Client: The target is a Pseudomonas protein containing an antitoxin Xre/MbcA/ParS-like toxin-binding domain. Its site is a mostly helical surface with aromatic, aliphatic and positively charged side chains.

The target sequence is: MRPVAKSSGGVLSDRQQSRATASLTYRQRLRHLLHLPTETTDQQIHDLIELGFTSNNVRALIDLGVLNTDLQGRLSSGGHSTADESDYVFRIAHILSLAEIFFGDIEKAIRWLSKPKTQFAGKTPFQMLSTSPGTRRVEELLAQGTEGMTL

The starting design, a 69-residue minibinder, is: SMTLKEIRQELEELDKAIKEHPEKAEELLDKLMAVQKELAANQEPAEEQDKLANFFFEVVFKIYAAIDA

Structure prediction before any mutation:
Amino acid sequence: MRPVAKSSGGVLSDRQQSRATASLTYRQRLRHLLHLPTETTDQQIHDLIELGFTSNNVRALIDLGVLNTDLQGRLSSGGHSTADESDYVFRIAHILSLAEIFFGDIEKAIRWLSKPKTQFAGKTPFQMLSTSPGTRRVEELLAQGTEGMTL
Amino acid sequence: SMTLKEIRQELEELDKAIKEHPEKAEELLDKLMAVQKELAANQEPAEEQDKLANFFFEVVFKIYAAIDA
Repeated sequence: MRPVAKSSGGVLSDRQQSRATASLTYRQRLRHLLHLPTETTDQQIHDLIELGFTSNNVRALIDLGVLNTDLQGRLSSGGHSTADESDYVFRIAHILSLAEIFFGDIEKAIRWLSKPKTQFAGKTPFQMLSTSPGTRRVEELLAQGTEGMTL
Repeated sequence: SMTLKEIRQELEELDKAIKEHPEKAEELLDKLMAVQKELAANQEPAEEQDKLANFFFEVVFKIYAAIDA
């Protein structure tokens, strides 16, 4: 779902070019946060979530302070996270990648994602990520702020 | 490059404009996206940026609501 392009000359508008760049940057940042090769496909990420993330996949998020210590402790023993845990980790990486694009800075993104919002009934955007519907609400907000970027 | 004060002033103008002229929503969206780029590039204190980001999201919501109407 994206706005109809205003340009009629076969040249992408500034908005369309910014959207395309943002989409590419999102894909690269998401894979970087999960310690995955930049060419990793969405199918391969889905398969990895079903198998379960390892400590390597979650290390960057732990270092950024956006995952709780219980998950970190269990993964330190050399196992895989569950599919549900991996999906939660993915939702964090997904939203953080979108927010970093909007704010231009990972630290600004984390700070904004950590503060309560009235549109989320006093929850933080990070707290909304506990469910898929909550994640969609945060995603839609950030996507609107980045030229209606399609994921 | 815009200061946070200038960004706030532009957001206030866009907020007024969408209320008064919802039929211009596509044009106002273009202007709002230019403001987003200025906000993302700004190096001033983070607390003020957070407040302006919240305001930006209020304005973008109104503009998309007008487009969808």

Consultant: The binder meets that site mainly through helices 2 and 3. The target offers a hydrophobic patch of F102, F103, W112, L141 and L142, along with basic residues such as R15, K108, R111 and K115. All structures and binding effects here are computed estimates, untested by experiment. Each round makes swaps in the template, the best design so far, and is judged against it.

Client: Do D50F and N54D together turn this into a better or a worse binder?

Consultant: A better binder, by prediction. On helix 3, D50 forms a salt bridge with target K115, whereas F50 lies against target F103, K108, R111, W112 and K115. Aromatic neighbours and the long carbon stems of lysine and arginine plausibly suit a ring. D54 keeps N54's hydrogen bond to target W112 and adds a salt bridge to target K117, while binder A40 loses its backbone hydrogen bond to target K108. Either swap could drive the gain, and both enter the template.

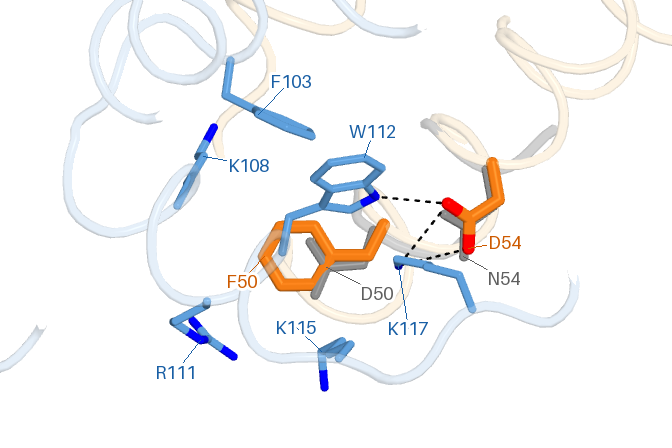
D50F and N54D among target F103, K108, R111, W112, K115 and K117, with old side chains gray, new ones orange and target residues blue. Dashes in these pictures mark polar contacts in a single prediction; only those that persist from model to model count as bonds in the text.

Client: Hypothetically, would Q36M with F57Y make binding worse or better?

Consultant: Far worse, as modelled, with no reliable placement of the binder. In the template, Q36 on helix 2 hydrogen-bonds to the backbone of target F102, and F57 on helix 3 nestles against target F102, W112, L141 and L142. Methionine cannot replace that bond, and tyrosine brings a hydroxyl into greasy surroundings, so either may be responsible.

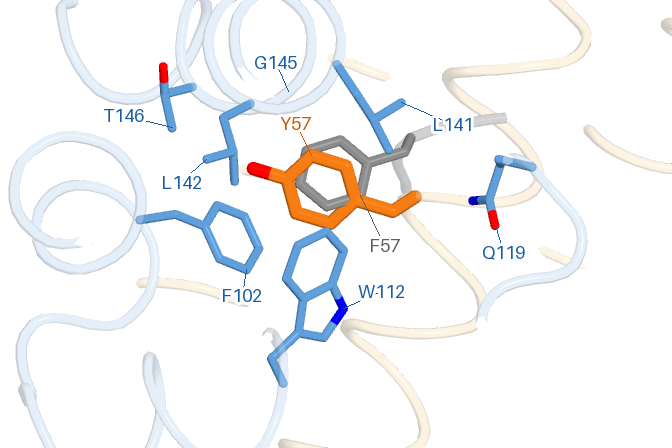
F57Y with target F102, W112, L141 and L142.

Client: How does a variant with A17S, Q36R, A46P and V60L stack up against the template?

Consultant: Behind it on predicted binding. R36 keeps the bond to target F102's backbone and adds one to G145's. P46 rests on target R111, L60 meets target Q144 as valine does, and position 17 stays off the interface. Binder F57 loses touch with target L142, which may matter, but no single swap can be blamed.

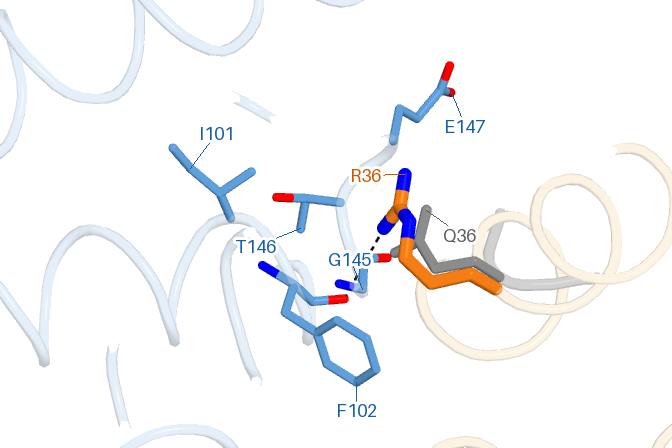
Q36R with target F102, G145 and T146.

Client: Would E47R hurt the binder's grip on the target?

Consultant: Yes, it is expected to weaken binding. E47 on helix 3 forms a salt bridge with target K115, while arginine finds no steady partner. Binder Q49 also stops nestling against target K108. The likely problem is trading an attractive charge for a repulsive one beside a basic surface.

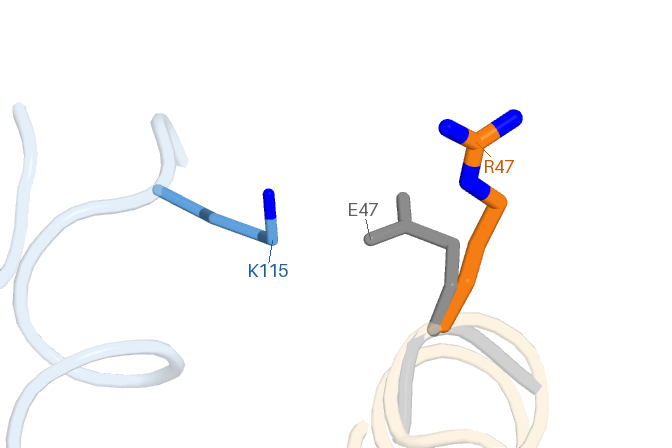
E47R with target K115.

Client: Could you assess whether A46Y with Y64M makes a better or a worse binder?

Consultant: A worse one, in the predictions. Near the start of helix 3, Y46 leans on target K108 and R111, where alanine only grazes R111, and binder A40 regains its backbone bond to K108. At the far end, M64 gives up most of tyrosine's contact with target Q144. That loss may outweigh the gains, though the swaps are not separated.

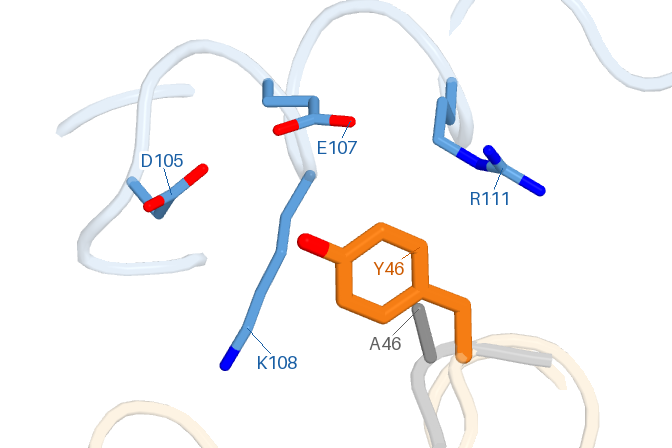
A46Y with target K108 and R111.

Client: Would Q36L alone make binding worse or better?

Consultant: Far worse, by prediction, and no trustworthy bound arrangement emerges. Leucine is close to glutamine in size but lacks the amide that bonds to target F102's backbone. This isolates position 36 and suggests that it needs a hydrogen-bonding side chain, since covering a backbone polar group without supplying a partner is costly.

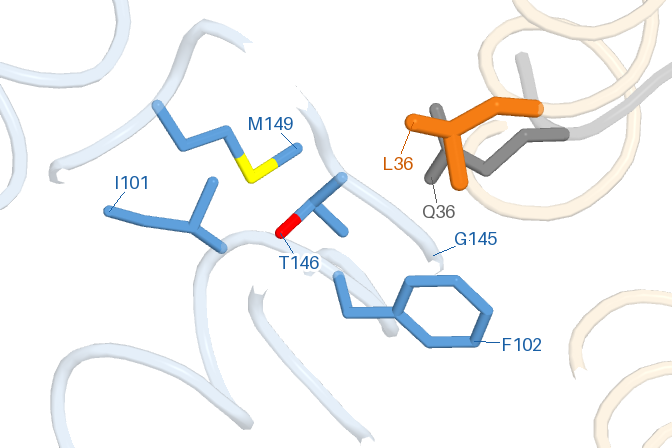
Q36L with target I101, F102 and G145.

Client: Where does the combination of E26A, D54E, F57W and Y64L stand against the template?

Consultant: Far behind in computed binding, with no dependable pose to read contacts from. Alanine cannot keep E26's salt bridge to target R15. The other swaps lengthen the acid facing target W112 and K117, enlarge the ring in the hydrophobic patch, and remove the ring on target Q144. Crowding by W57 is plausible but unproven.

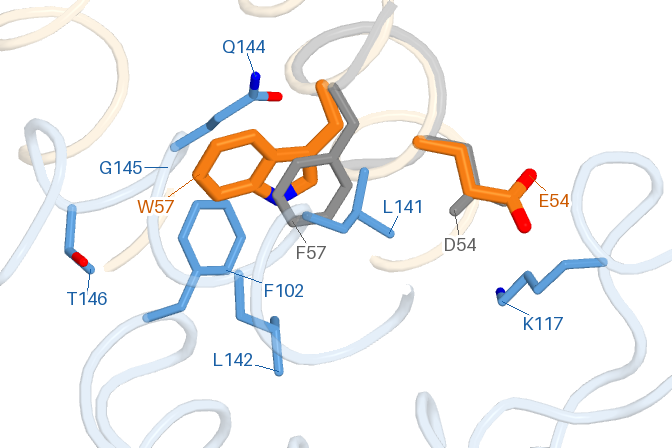
F57W and D54E laid onto the earlier design's pose, with target F102, K117, L141 and L142.

Client: Would F61Y loosen the binder's hold?

Consultant: No, predicted binding holds about steady. Either ring at this helix 3 position only brushes target Q144, so the added hydroxyl seems to have little to gain or disturb. The template keeps F61.

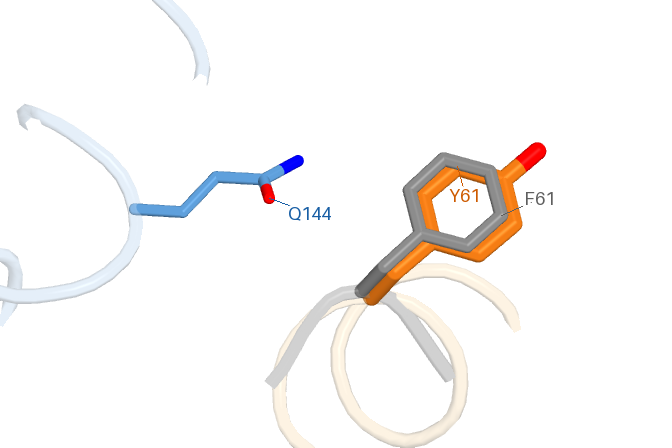
F61Y with target Q144.

Client: Does Y64F give a better or a worse binder?

Consultant: A worse binder, as computed. F64 still lies against target Q144 and also reaches G148, while binder A40 gains contact with target F103. Those contacts do not explain the drop. The swap removes only a hydroxyl, so a polar role for that group is a reasonable guess.

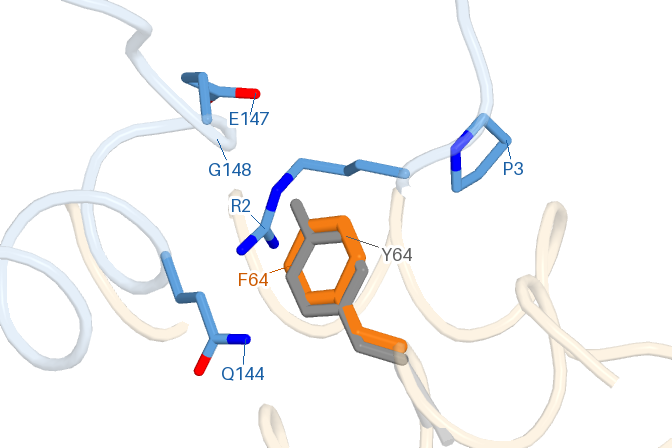
Y64F with target Q144, E147 and G148.

Client: Suppose Q36L comes with F57M. Worse at binding, or better?

Consultant: Far worse, the predictions say, and the binder has no convincing position. The amide that bonds to target F102 is gone, and a flexible chain replaces the ring in the hydrophobic patch. Q36L alone already causes a large drop, so this round says little about M57.

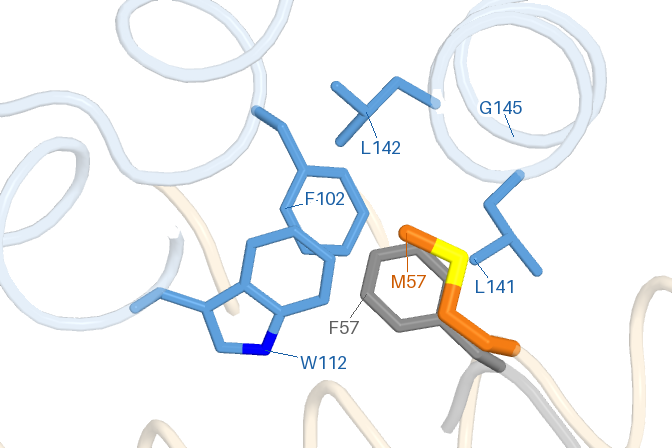
F57M with target F102, W112, L141 and L142.

Client: How does A46E compare with the template?

Consultant: Ahead of it on modelled binding. Alanine hardly reaches target R111, but glutamate lies along it and forms a salt bridge. Binder E47 loses its bridge to target K115, yet the new pairing apparently more than compensates. E46 joins F50 and D54 in the template.

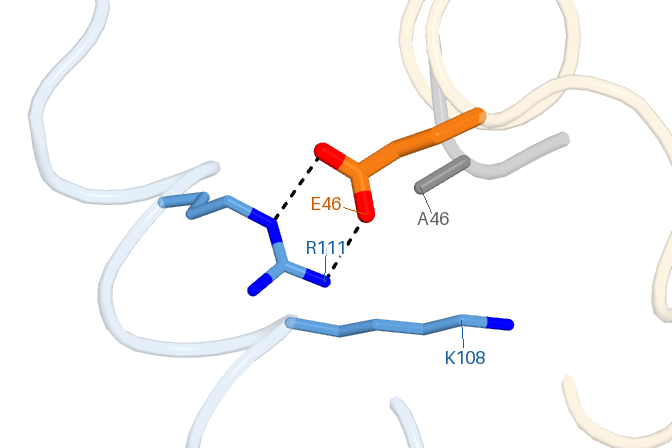
A46E with target K108 and R111.

Client: Would L39I, E46R, F56L and D68G together hurt the grip?

Consultant: Yes, predicted binding weakens greatly. R46 loses the bridge to target R111 and puts a like charge nearby. On helix 3, L56 keeps phenylalanine's contact with target F102 but not with G145. Position 39 shifts from skimming target F102 to skimming K108, and position 68 has no steady partner either way. Binder A40 and P45 gain contacts, while Q49 loses its hydrogen bond to target K108. The charge reversal and lost ring are the likeliest causes.

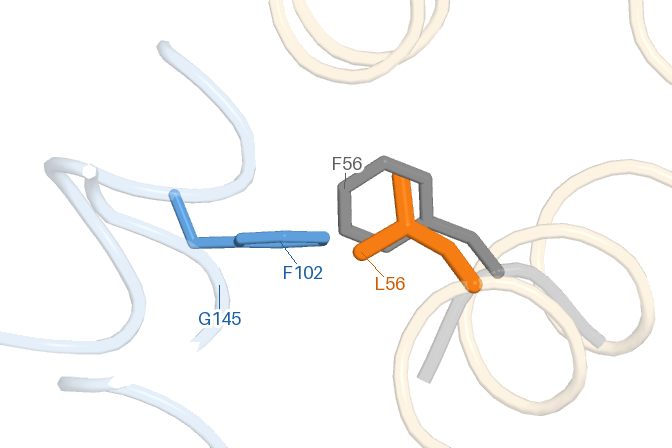
F56L with target F102 and G145.

Client: Is the binder better or worse with Q43E, E46A, F50D and V60L?

Consultant: Much worse, by prediction. A46 gives up the bridge to target R111. D50 bridges to target R111 and K115 but loses the ring's contacts with F103, K108 and W112. Loop position 43 stays unengaged, and L60 still meets target Q144. Binder L29 also loses contact with target R15, and Q49 its bond to target K108. Undoing the swaps at 46 and 50 probably matters most.

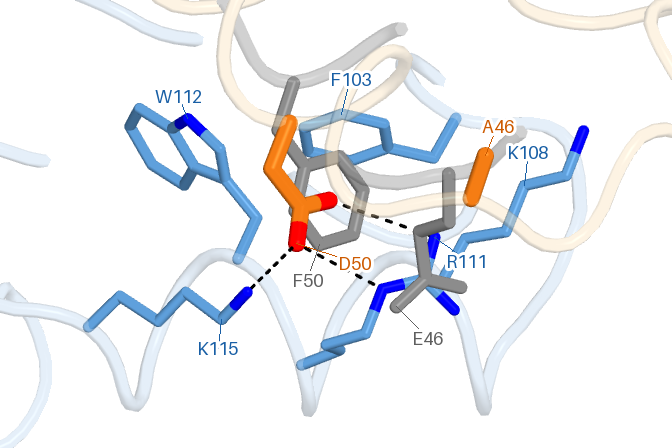
F50D and E46A with target F103, K108, R111, W112 and K115.

Client: Would D30Q plus E46D leave binding worse or better?

Consultant: Worse, as modelled. On helix 2, D30's salt bridge with target R15 dwindles to a glancing contact from neutral Q30. D46 still touches and bridges to target R111. That points toward position 30, although the shorter acid at 46 could also contribute.

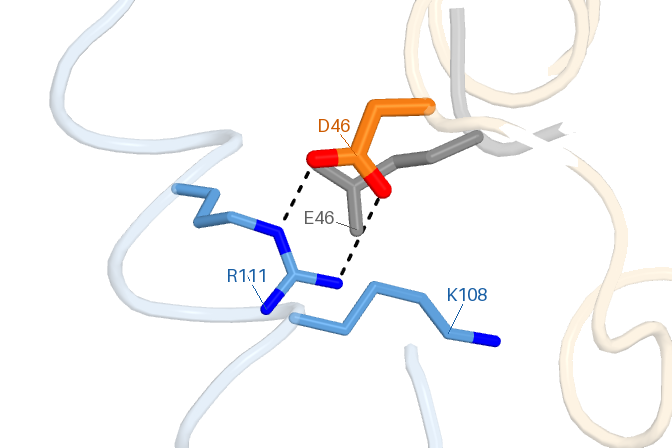
E46D with target K108 and R111.

Client: How do R8K, H21N, P45D and Q49L together measure up to the template?

Consultant: They come out ahead in predicted binding. Positions 8, 21 and 45 have no steady target contact before or after. On helix 3, L49 gives up glutamine's hydrogen bond to target K108 but stays against that residue. Leucine may suit the lysine's carbon stem, and D45 may favor the start of helix 3 or the nearby positive charge, but the contacts do not settle it. All four swaps enter the template.

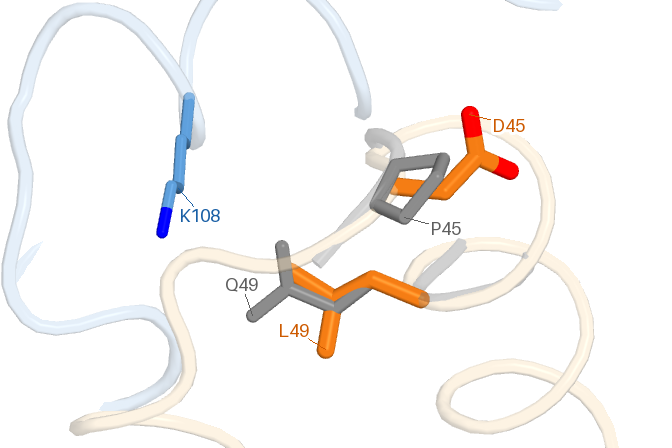
Q49L and P45D with target K108.

Client: Would F50D on its own hurt the grip?

Consultant: Yes, the expected weakening is large. D50 forms salt bridges with target R111 and K115 but abandons F103, K108 and W112. Elsewhere, binder A40 gains a backbone bond to target K108, and binder K37 loses a bridge to target E147. This isolates position 50, where filling the space with a ring appears to be worth far more than pairing charges.

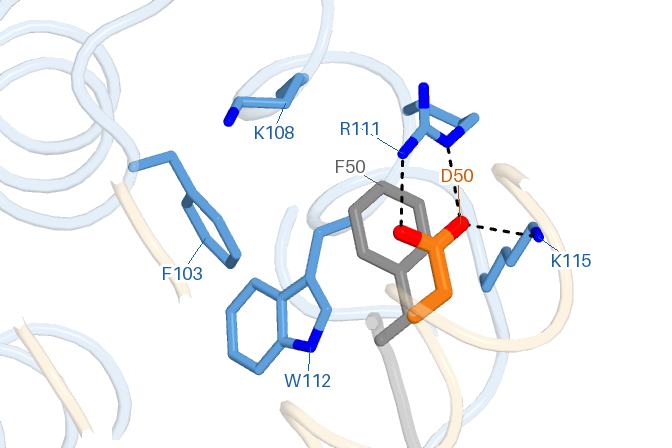
F50D with target F103, K108, R111, W112 and K115.

Client: Do M33E, Q36N, Q43I and L49Q make a better or a worse binder?

Consultant: A far worse one, by prediction. M33 on helix 2 rests against target G145 and E147. E33 gains a bridge to target R15 but sits close to E147's like charge. The shorter N36 bonds to the backbone of target G145 instead of F102. Position 43 still grazes target K108, and Q49 trades packing against that lysine for a hydrogen bond. Binder E26 and K37 lose their salt bridges, and N42 its backbone bond to target K108. Repulsion and the displaced amide are plausible causes, though neither is isolated.

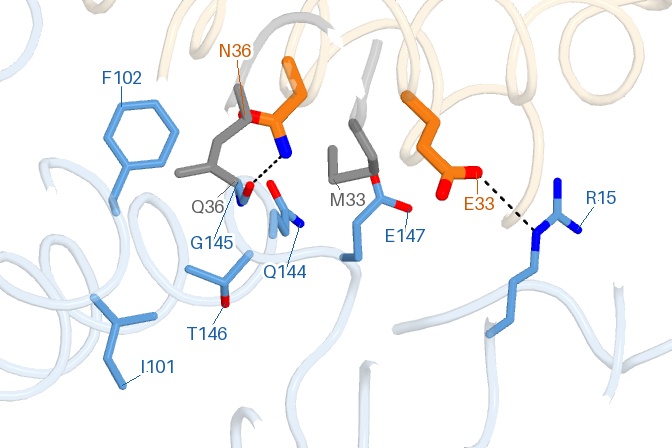
M33E and Q36N with target R15, F102, G145 and E147.

Client: Which design is best overall?

Consultant: The template carrying R8K, H21N, P45D, A46E, Q49L, D50F and N54D, which is predicted to bind far better than the start and has a confidently modelled interface.

Its sequence is: SMTLKEIKQELEELDKAIKENPEKAEELLDKLMAVQKELAANQEDEEELFKLADFFFEVVFKIYAAIDA

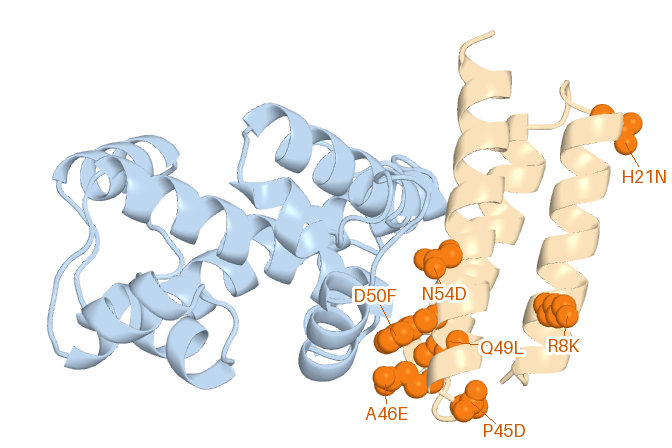
The whole final complex, with the target pale blue, the binder pale orange and side chains that differ from the start as orange spheres.

Client: So what does this target want from a binder?

Consultant: The predictions favor an aromatic face on helix 3, with F50 against target F103 and W112, F56 against F102 and G145, and F57 against F102, W112, L141 and L142. The evidence is firmest for F50, since the other two change only alongside further swaps. Single swaps also support Q36, which bonds to target F102's backbone, and Y64, which lies on target Q144 and, in the final model, hydrogen-bonds to G148's backbone.

Around that core, the predictions favor acids facing the target's bases: binder E26 and D30 at R15, E46 at R111, and D54 at K117. Binder M33 and L49 provide nonpolar contact at target G145 and K108 respectively, though their individual worth is uncertain.

They argue against aspartate at binder position 50, a nonpolar side chain at 36, arginine at 47 and losing the hydroxyl at 64. More tentatively, they disfavor arginine at 46, an acid at 33, neutralizing D30, and replacing F56 or F57. An extra salt bridge seems a poor trade when it costs a well-seated ring.